# Tuning an antibody against a GIY-YIG domain protein

The starting design was an antibody Fv, a pair of heavy-chain and light-chain variable domains, placed against a GIY-YIG domain-containing protein from Deinococci.

Target: MPLLARWRPLRTLPARRGREALPGVYELADEGKRLIYIGQSTRDAPNRIRQHLESSKCMKEHIRFWRYTYSRIPKAEEASEIEKYRYKHGDLPRFNRIKPTRRDGQSRYLERTTEQ

Starting design: VH: QVQLLESGGKLVKPGGSLRLSCAASGFTFSDDNMIWIRQAPGKGLEWISYILSGTDYTIYADSLMGRFTISRDNAKNSLYLQMNSLRTEDTAVYYCARDGFFRLDPGILVYLADHWGQGTLVTVSS VL: DIVMTQSPLSLPVTPGEPASISCRSSQSHLDDDEVHLLEWYLQKPGQSPQLLIYLTSYRLSGVPDRFSGSGSGTDFTLKISRVEAEDAGVYYCMQPSGDSLTFGGGTKVEIK

Structure prediction before any mutation:
Amino acid sequence: MPLLARWRPLRTLPARRGREALPGVYELADEGKRLIYIGQSTRDAPNRIRQHLESSKCMKEHIRFWRYTYSRIPKAEEASEIEKYRYKHGDLPRFNRIKPTRRDGQSRYLERTTEQ
Amino acid sequence: QVQLLESGGKLVKPGGSLRLSCAASGFTFSDDNMIWIRQAPGKGLEWISYILSGTDYTIYADSLMGRFTISRDNAKNSLYLQMNSLRTEDTAVYYCARDGFFRLDPGILVYLADHWGQGTLVTVSS
Amino acid sequence: DIVMTQSPLSLPVTPGEPASISCRSSQSHLDDDEVHLLEWYLQKPGQSPQLLIYLTSYRLSGVPDRFSGSGSGTDFTLKISRVEAEDAGVYYCMQPSGDSLTFGGGTKVEIK
């Protein structure tokens, strides 16, 4: 459960392939420590966060804090955490509201359409 | 002391159904993920299913093809496996295990299958 | 699907001698950043499995330091530096993968 991990500032992201280069479920928060994204990595979760900072066009401007928990089943744990968030808040986290379109880190990050 | 005790294994005919139970004690059952693993006679270990704490989100080995259902009752500290459309290849000892919480040095939290029950034998035969 | 292949299938060992058990994953197409999540379990005769090693090389609390795990990519090894009688049993490797767990076929260690 990521709830046991404290929010860590971005400057604390470890180097790639270090001791914290583990698969897991991670959460990203804005300056107010509001959760804005839930993600997973089957490989190096801190590095996956670094990739968002390097390649996302919108979300990177809002990311200020991160946390993660090692998981042997990160895909299932991510799905579970997203369901829990939706049950509690009535919608997905702000930057989880887009469908994944690419696997190469060119994912688009969009809020729900303004037509509603 | 952490204890897990499976029950409900017995002889069942092909096509039948059976429900296994796993009684937990000595820890806060609702905080931990739970796992079913089986072992056919003379063969190795095979993962069956996982149920996550909190949401009760479930995952299954593809080989089950929707025949088995994992569930839990946190008020009774119990884990269940409902098995339907049983086949002779489902003959096995069925184990439950918990995903215990551990702290890695330097403070990374991990989940590991640190306690297993003793198993219950299911025999599917005509 | 991932297949975990262990060798040897059976390993007779004289007490006090070293033992080495191999585990190979079929999932070689995973990228270069693959984290080594391999776990090792021991099932002693008539008992339930018990976890020994996680994350390829970390010993669970209480596991003797004569057990060591290593490996990377698709090739992993469990070594016992000086085998004792209580080490007899079947050793299983296991690799978690996203949303599934896959066990190897087992290596039976027999003490002579």

Residues are numbered sequentially along each chain, not by an antibody convention. All structures and outcomes here were computed, and none was checked in the laboratory.

Heavy-chain CDR-H2 lay along a target helix, touching A76, E77, A79, S80 and K84. CDR-H3 met the strand at T69 and Y70 and reached loop residues L4 and E20, while light-chain L37 and L55 also leaned on Y70. Target R72, in the loop between strand and helix, formed salt bridges with heavy-chain D99 and light-chain E39 and a hydrogen bond with heavy-chain Y50.

Each new design was built from the working design, the best so far, and compared with it.

## 1. Heavy-chain N33->Y

Heavy-chain N33, in CDR-H1, only grazed target E77. With tyrosine there, the design was predicted to bind better and became the working design.

Y33 packed against E77 and hydrogen-bonded to it, so its longer reach probably bridged a gap to the helix. Heavy-chain L52 also gained contact with target I73, and light-chain D99 bonded to the backbone of target A76.

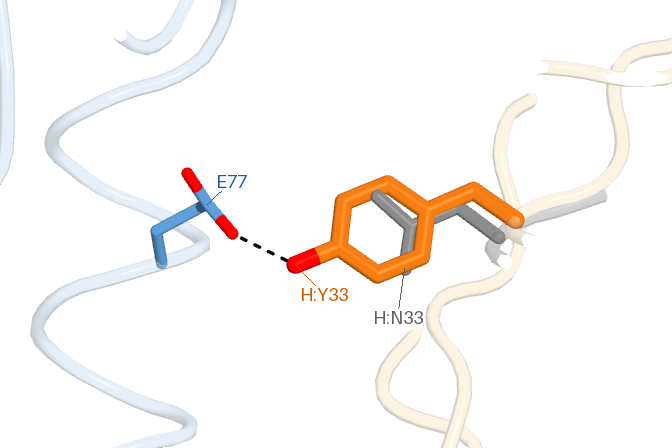
Heavy-chain N33->Y beside target E77, with the old side chain gray, the new one orange and target residues blue. Here and below, any dashes link polar atoms that lie close in one sampled model; only those that persist from model to model count as bonds in the text.

## 2. Heavy-chain T55->I and L109->F, light-chain L101->Y

Heavy-chain T55 hydrogen-bonded to target S80 and touched E83 and K84. Heavy-chain L109 rested on target L4 and paired backbones with Y70, and light-chain L101 lay against target R72. The three swaps ranked about level with the working design and were dropped.

I55 replaced the S80 bond with packing, F109 added target A5, and Y101 hydrogen-bonded to R72. Extra contacts need not raise a prediction, though gains and losses may have cancelled.

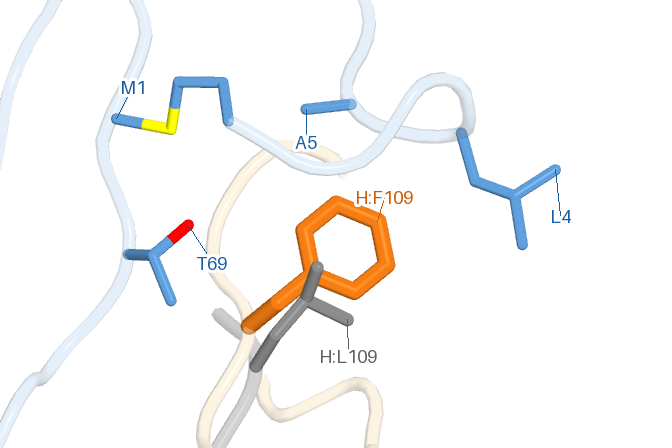
Heavy-chain L109->F with target M1, L4, A5 and T69.

## 3. Light-chain E34->D

Light-chain E34, in CDR-L1, packed against target R43. Shortening it made no appreciable difference to the ranking, and glutamate stayed.

D34 kept the charge but had no lasting target contact, suggesting that the touch on R43 contributed little.

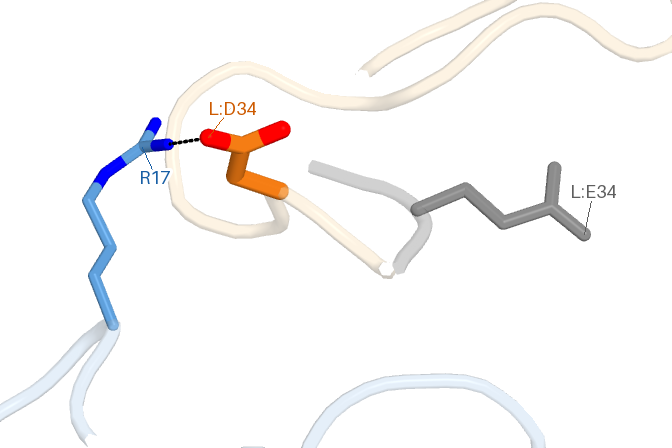
Light-chain E34->D near target R17, with the old binder overlaid on the new pose.

## 4. Heavy-chain Y57->G and Y111->F, light-chain L55->M

Heavy-chain Y57 covered target A76, A79 and S80, heavy-chain Y111 brushed R72, and light-chain L55 sat on Y70. This design scored far below the working design and was discarded.

No reliable binding arrangement emerged. Removing the ring that lay over the helix's small side chains is a plausible cause, but the combination cannot establish that.

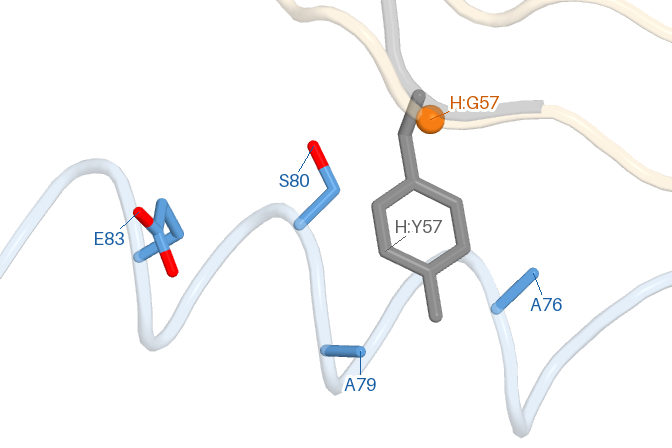
Heavy-chain Y57->G with target A76, A79, S80 and E83.

## 5. Heavy-chain R103->V and Y111->F, light-chain E34->D

Heavy-chain R103 and Y111 made only glancing contact with target L4 and R72, respectively, while light-chain E34 rested on R43. Predicted binding was essentially unchanged, so nothing was carried forward.

V103 had no steady contact, F111 made a backbone hydrogen bond to R72, and D34 skimmed R43. Since Y111->F was tolerated here, the other swaps in design 4 became likelier explanations for that drop.

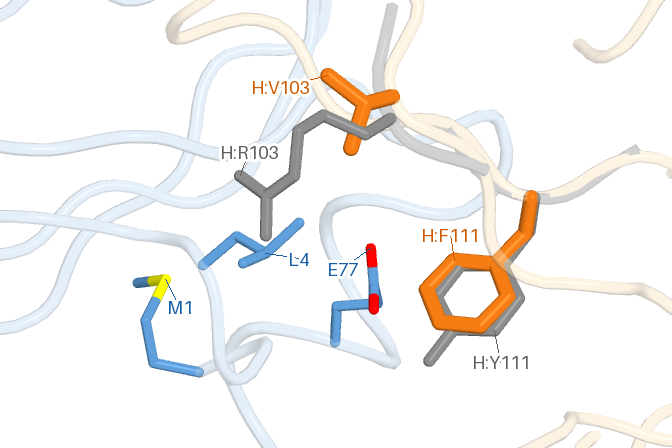
Heavy-chain Y111->F and R103->V with target M1, L4 and E77.

## 6. Heavy-chain L52->S

Heavy-chain L52, in CDR-H2, packed against target I73 and E77. The serine design was predicted to bind far worse, and leucine was retained.

The complex could no longer be modelled with confidence. Small, polar serine presumably could not fill the space that leucine occupied near the start of the helix.

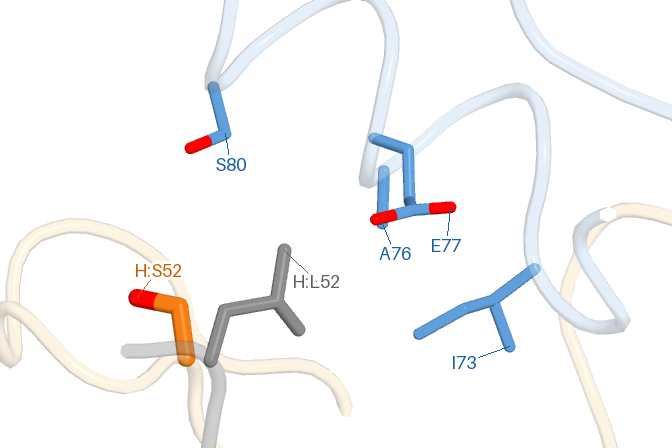
Heavy-chain L52->S with target I73, A76, E77 and S80, the variant overlaid on the earlier pose.

## 7. Heavy-chain I59->L

Heavy-chain I59 touched target I73 and A76. Its isomer leucine ranked about the same and was not adopted.

L59 reached the same residues, so this hydrophobic patch seemed indifferent to where the side chain branched.

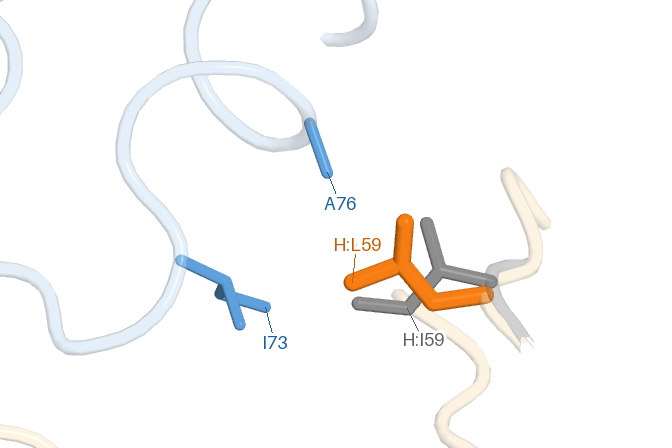
Heavy-chain I59->L against target I73 and A76.

## 8. Heavy-chain T55->P

Heavy-chain T55 bonded to target S80 and packed on E83 and K84. Proline ranked lower and was set aside.

P55 kept the packing but lost the bond, and light-chain L101 lost contact with target R72. Isoleucine had given up the same bond in design 2 without a net penalty, so proline's constraint on the loop backbone may have mattered more.

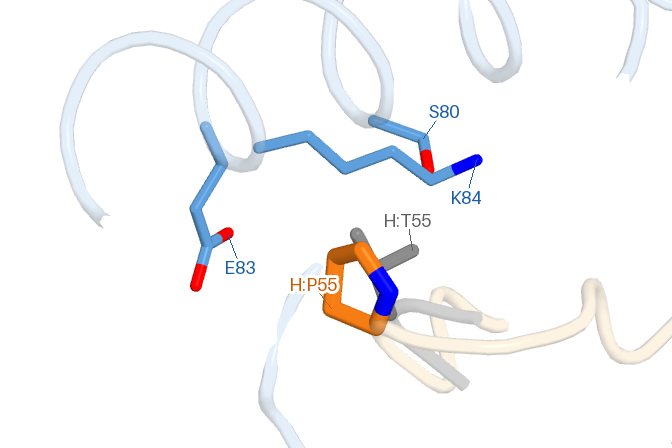
Heavy-chain T55->P with target S80, E83 and K84, the old binder overlaid on the new pose.

## 9. Heavy-chain Y50->F and A113->V, light-chain L55->I

Heavy-chain Y50 hydrogen-bonded to target R72 and packed on I73. Heavy-chain A113 hardly reached R72, and light-chain L55 touched Y70. Together the swaps scored below the working design, which stayed in place.

F50 still met I73 but lacked the hydroxyl for R72. V113 remained marginal, and I55 added target L22. The missing hydrogen bond is a reasonable suspect, although no design isolated it.

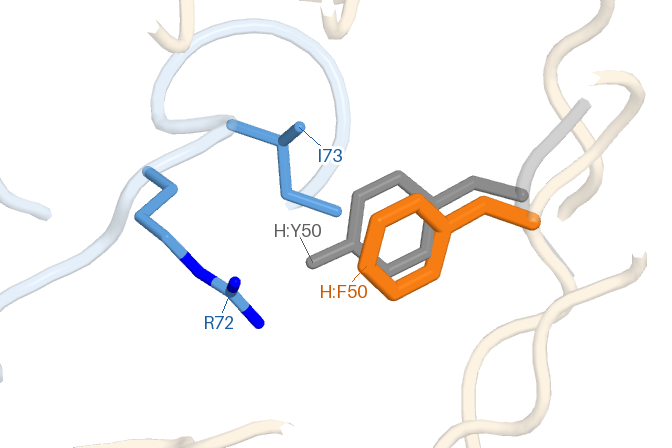
Heavy-chain Y50->F with target R72 and I73.

## 10. Heavy-chain Y33->H

Heavy-chain Y33 both packed against and bonded to target E77. Histidine left the ranking much as it was, so tyrosine remained.

H33 preserved both interactions, and light-chain D32 gained a backbone hydrogen bond to target R17. Either ring, equipped with a hydrogen-bond donor, apparently suited the glutamate.

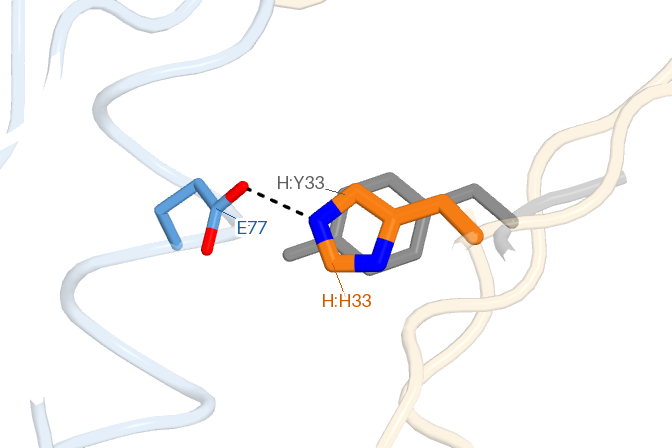
Heavy-chain Y33->H beside target E77.

## 11. Light-chain D33->M

In the working design, light-chain D33 lay just within reach of target R43. Methionine scored about even and was not kept.

M33 packed on target R17 and heavy-chain I108 gained R19, while light-chain E34 and L101 lost R43 and R72, respectively. The contacts seemed to shift without any net benefit.

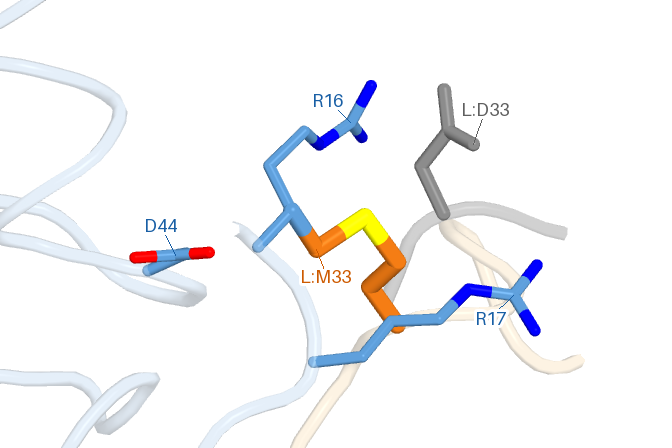
Light-chain D33->M with target R16, R17 and D44, the old binder overlaid on the new pose.

## 12. Heavy-chain L109->F

Heavy-chain L109 touched target L4 and shared a backbone hydrogen bond with Y70. On its own, phenylalanine was predicted to bind about as well, and the working design stood.

F109 kept the Y70 bond but, unlike in design 2, did not pack on L4. The backbone pairing may matter more here than the choice between these side chains.

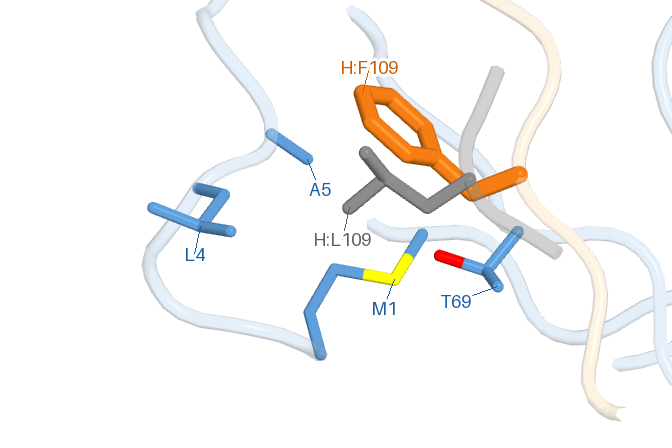
Heavy-chain L109->F near target M1, L4, A5 and T69.

## 13. Light-chain L55->F

Light-chain L55, in CDR-L2, rested on target Y70. The phenylalanine design ranked lower and was dropped.

F55 touched both L22 and Y70, and heavy-chain Y111 reached target M1, but light-chain L101 lost R72. These contacts do not clearly explain the decline. Leucine's shape may simply fit best, since designs containing methionine or isoleucine here also fell, albeit with other swaps.

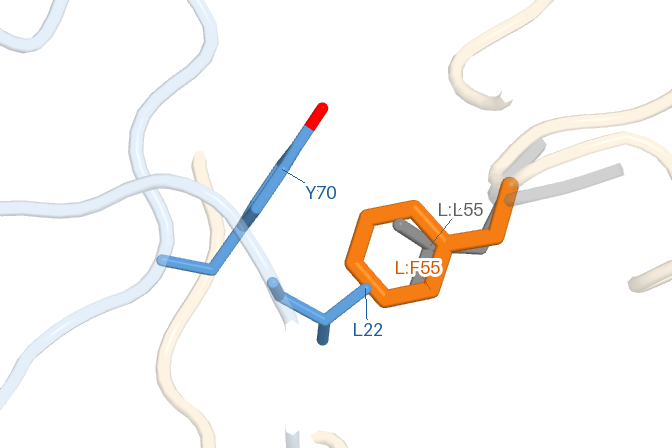
Light-chain L55->F with target L22 and Y70.

## 14. Light-chain P96->E

Light-chain P96, in CDR-L3, packed against target R72. Glutamate scored far below the working design, so proline stayed.

The model found no dependable pose. An acid beside arginine looks attractive, but R72 already had acidic partners in heavy-chain D99 and light-chain E39. Another could have crowded like charges together, and losing proline may have loosened the loop.

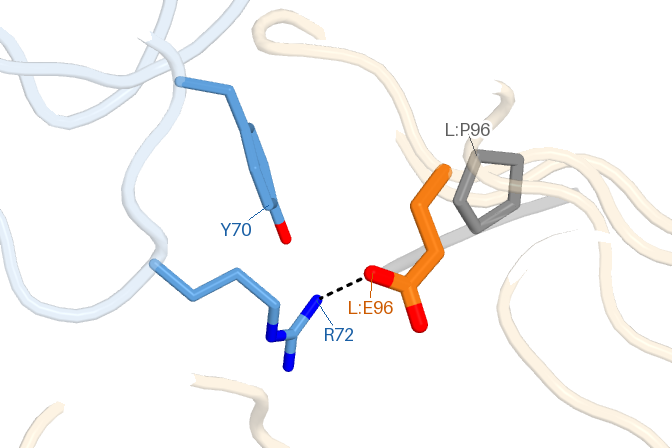
Light-chain P96->E with target Y70 and R72.

## 15. Heavy-chain T55->V, F101->Y and G107->H

Heavy-chain T55 bonded to target S80 and touched E83 and K84. In CDR-H3, F101 sat on target L4, and G107 scarcely met R8 and Y68. This combination was predicted to bind far better and became the working design.

V55 kept the packing without the S80 bond, Y101 stayed on L4, and H107 packed against R8. Light-chain L101 lost R72. Histidine supplied surface that glycine lacked and valine made the helix contact less polar, but no single swap can be credited.

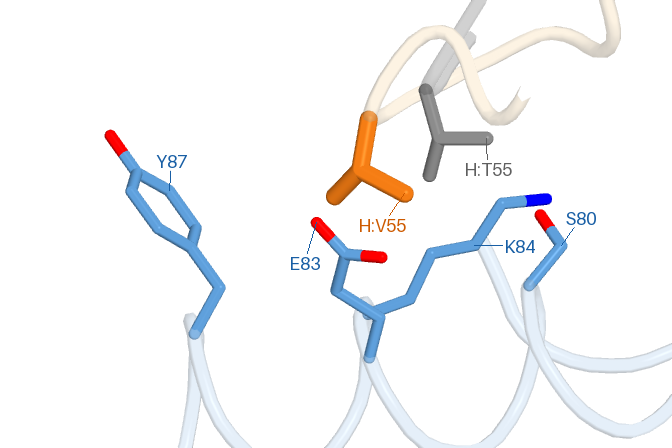
Heavy-chain T55->V with target S80, E83, K84 and Y87.

## 16. Light-chain D33->N

Light-chain D33 still only grazed target R43. Its neutral counterpart, asparagine, ranked higher and was carried forward.

N33 merely brushed T42 and R43. Elsewhere, heavy-chain H107 gained target E20, and light-chain L37 and L101 packed on Y70 and R72, respectively. The benefit was probably indirect, perhaps through better seating of the acidic CDR-L1 loop. Charge removal alone is an incomplete explanation, because methionine had not helped the earlier working design.

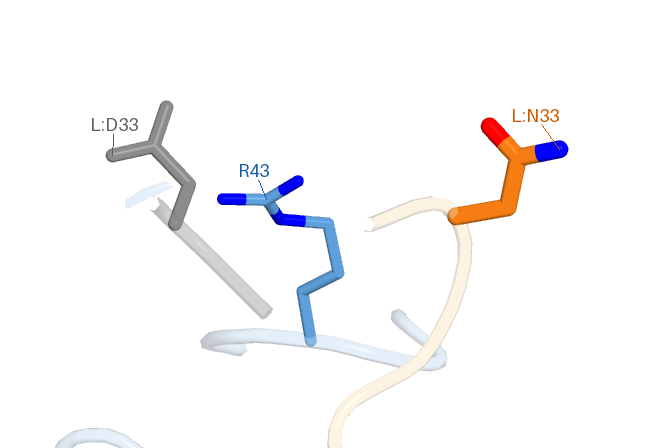
Light-chain D33->N near target R43, with the old binder overlaid on the new pose.

## 17. Heavy-chain Y101->D

Heavy-chain Y101 packed against target L4. With aspartate, the design was predicted to bind worse, and tyrosine was kept.

D101 nearly lost touch with L4. Although light-chain N33 bonded to the backbone of target R43, heavy-chain H107 lost E20, heavy-chain L109 lost A5, and light-chain L101 lost R72. A short, charged side chain was probably a poor substitute for a ring against leucine.

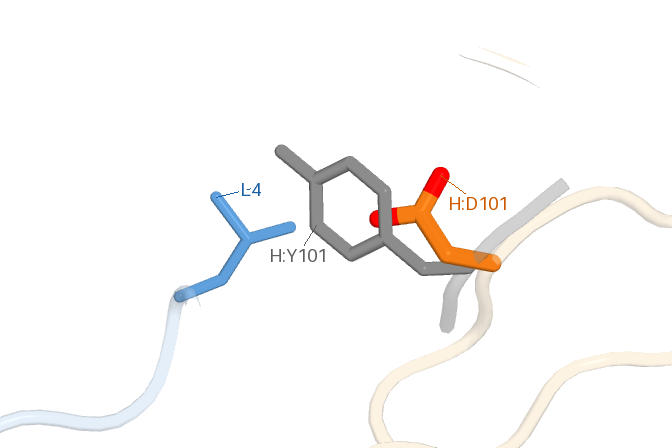
Heavy-chain Y101->D beside target L4.

## The final design and what the target wants

Design 16 was the best overall, carrying heavy-chain N33->Y, T55->V, F101->Y and G107->H with light-chain D33->N. It ranked far above the start, and its interface was predicted with confidence.

Final design: VH: QVQLLESGGKLVKPGGSLRLSCAASGFTFSDDYMIWIRQAPGKGLEWISYILSGVDYTIYADSLMGRFTISRDNAKNSLYLQMNSLRTEDTAVYYCARDGYFRLDPHILVYLADHWGQGTLVTVSS VL: DIVMTQSPLSLPVTPGEPASISCRSSQSHLDDNEVHLLEWYLQKPGQSPQLLIYLTSYRLSGVPDRFSGSGSGTDFTLKISRVEAEDAGVYYCMQPSGDSLTFGGGTKVEIK

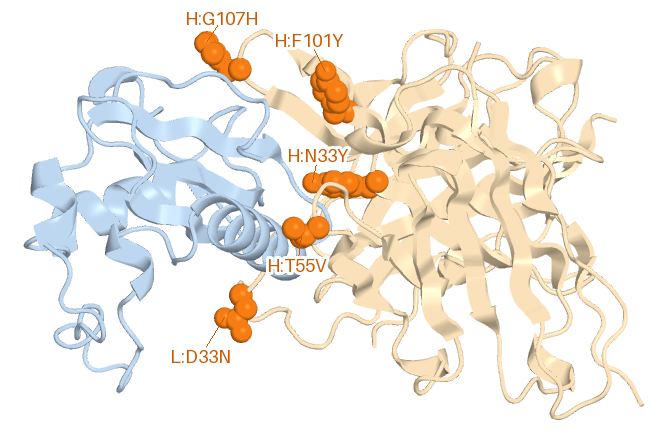
The final complex, with the target pale blue, the binder pale orange and side chains that differ from the start as orange spheres.

Along the target helix, the predictions favored a hydrogen-bonding ring at heavy-chain 33 facing E77, and hydrophobic side chains at heavy-chain 52 and 59 against I73. The best design also kept heavy-chain Y57 over A76, A79 and S80, and V55 against E83 and K84.

Around target R72, they favored preserving heavy-chain Y50 and D99 and light-chain E39 and P96, though only the proline was swapped alone. Target Y70 was best served by light-chain L55 and backbone pairing with heavy-chain 109. Toward the target's outer loops, the preferred set was an aromatic at heavy-chain 101 on L4, heavy-chain H107 on R8 and E20, and light-chain N33 near R43.

The predictions argued against trading packing residues for small or charged ones, as at heavy-chain 52 and 101, and against another acid at light-chain 96. They also disfavored proline at heavy-chain 55 and phenylalanine at light-chain 55, where touching more of the target came with a lower rank.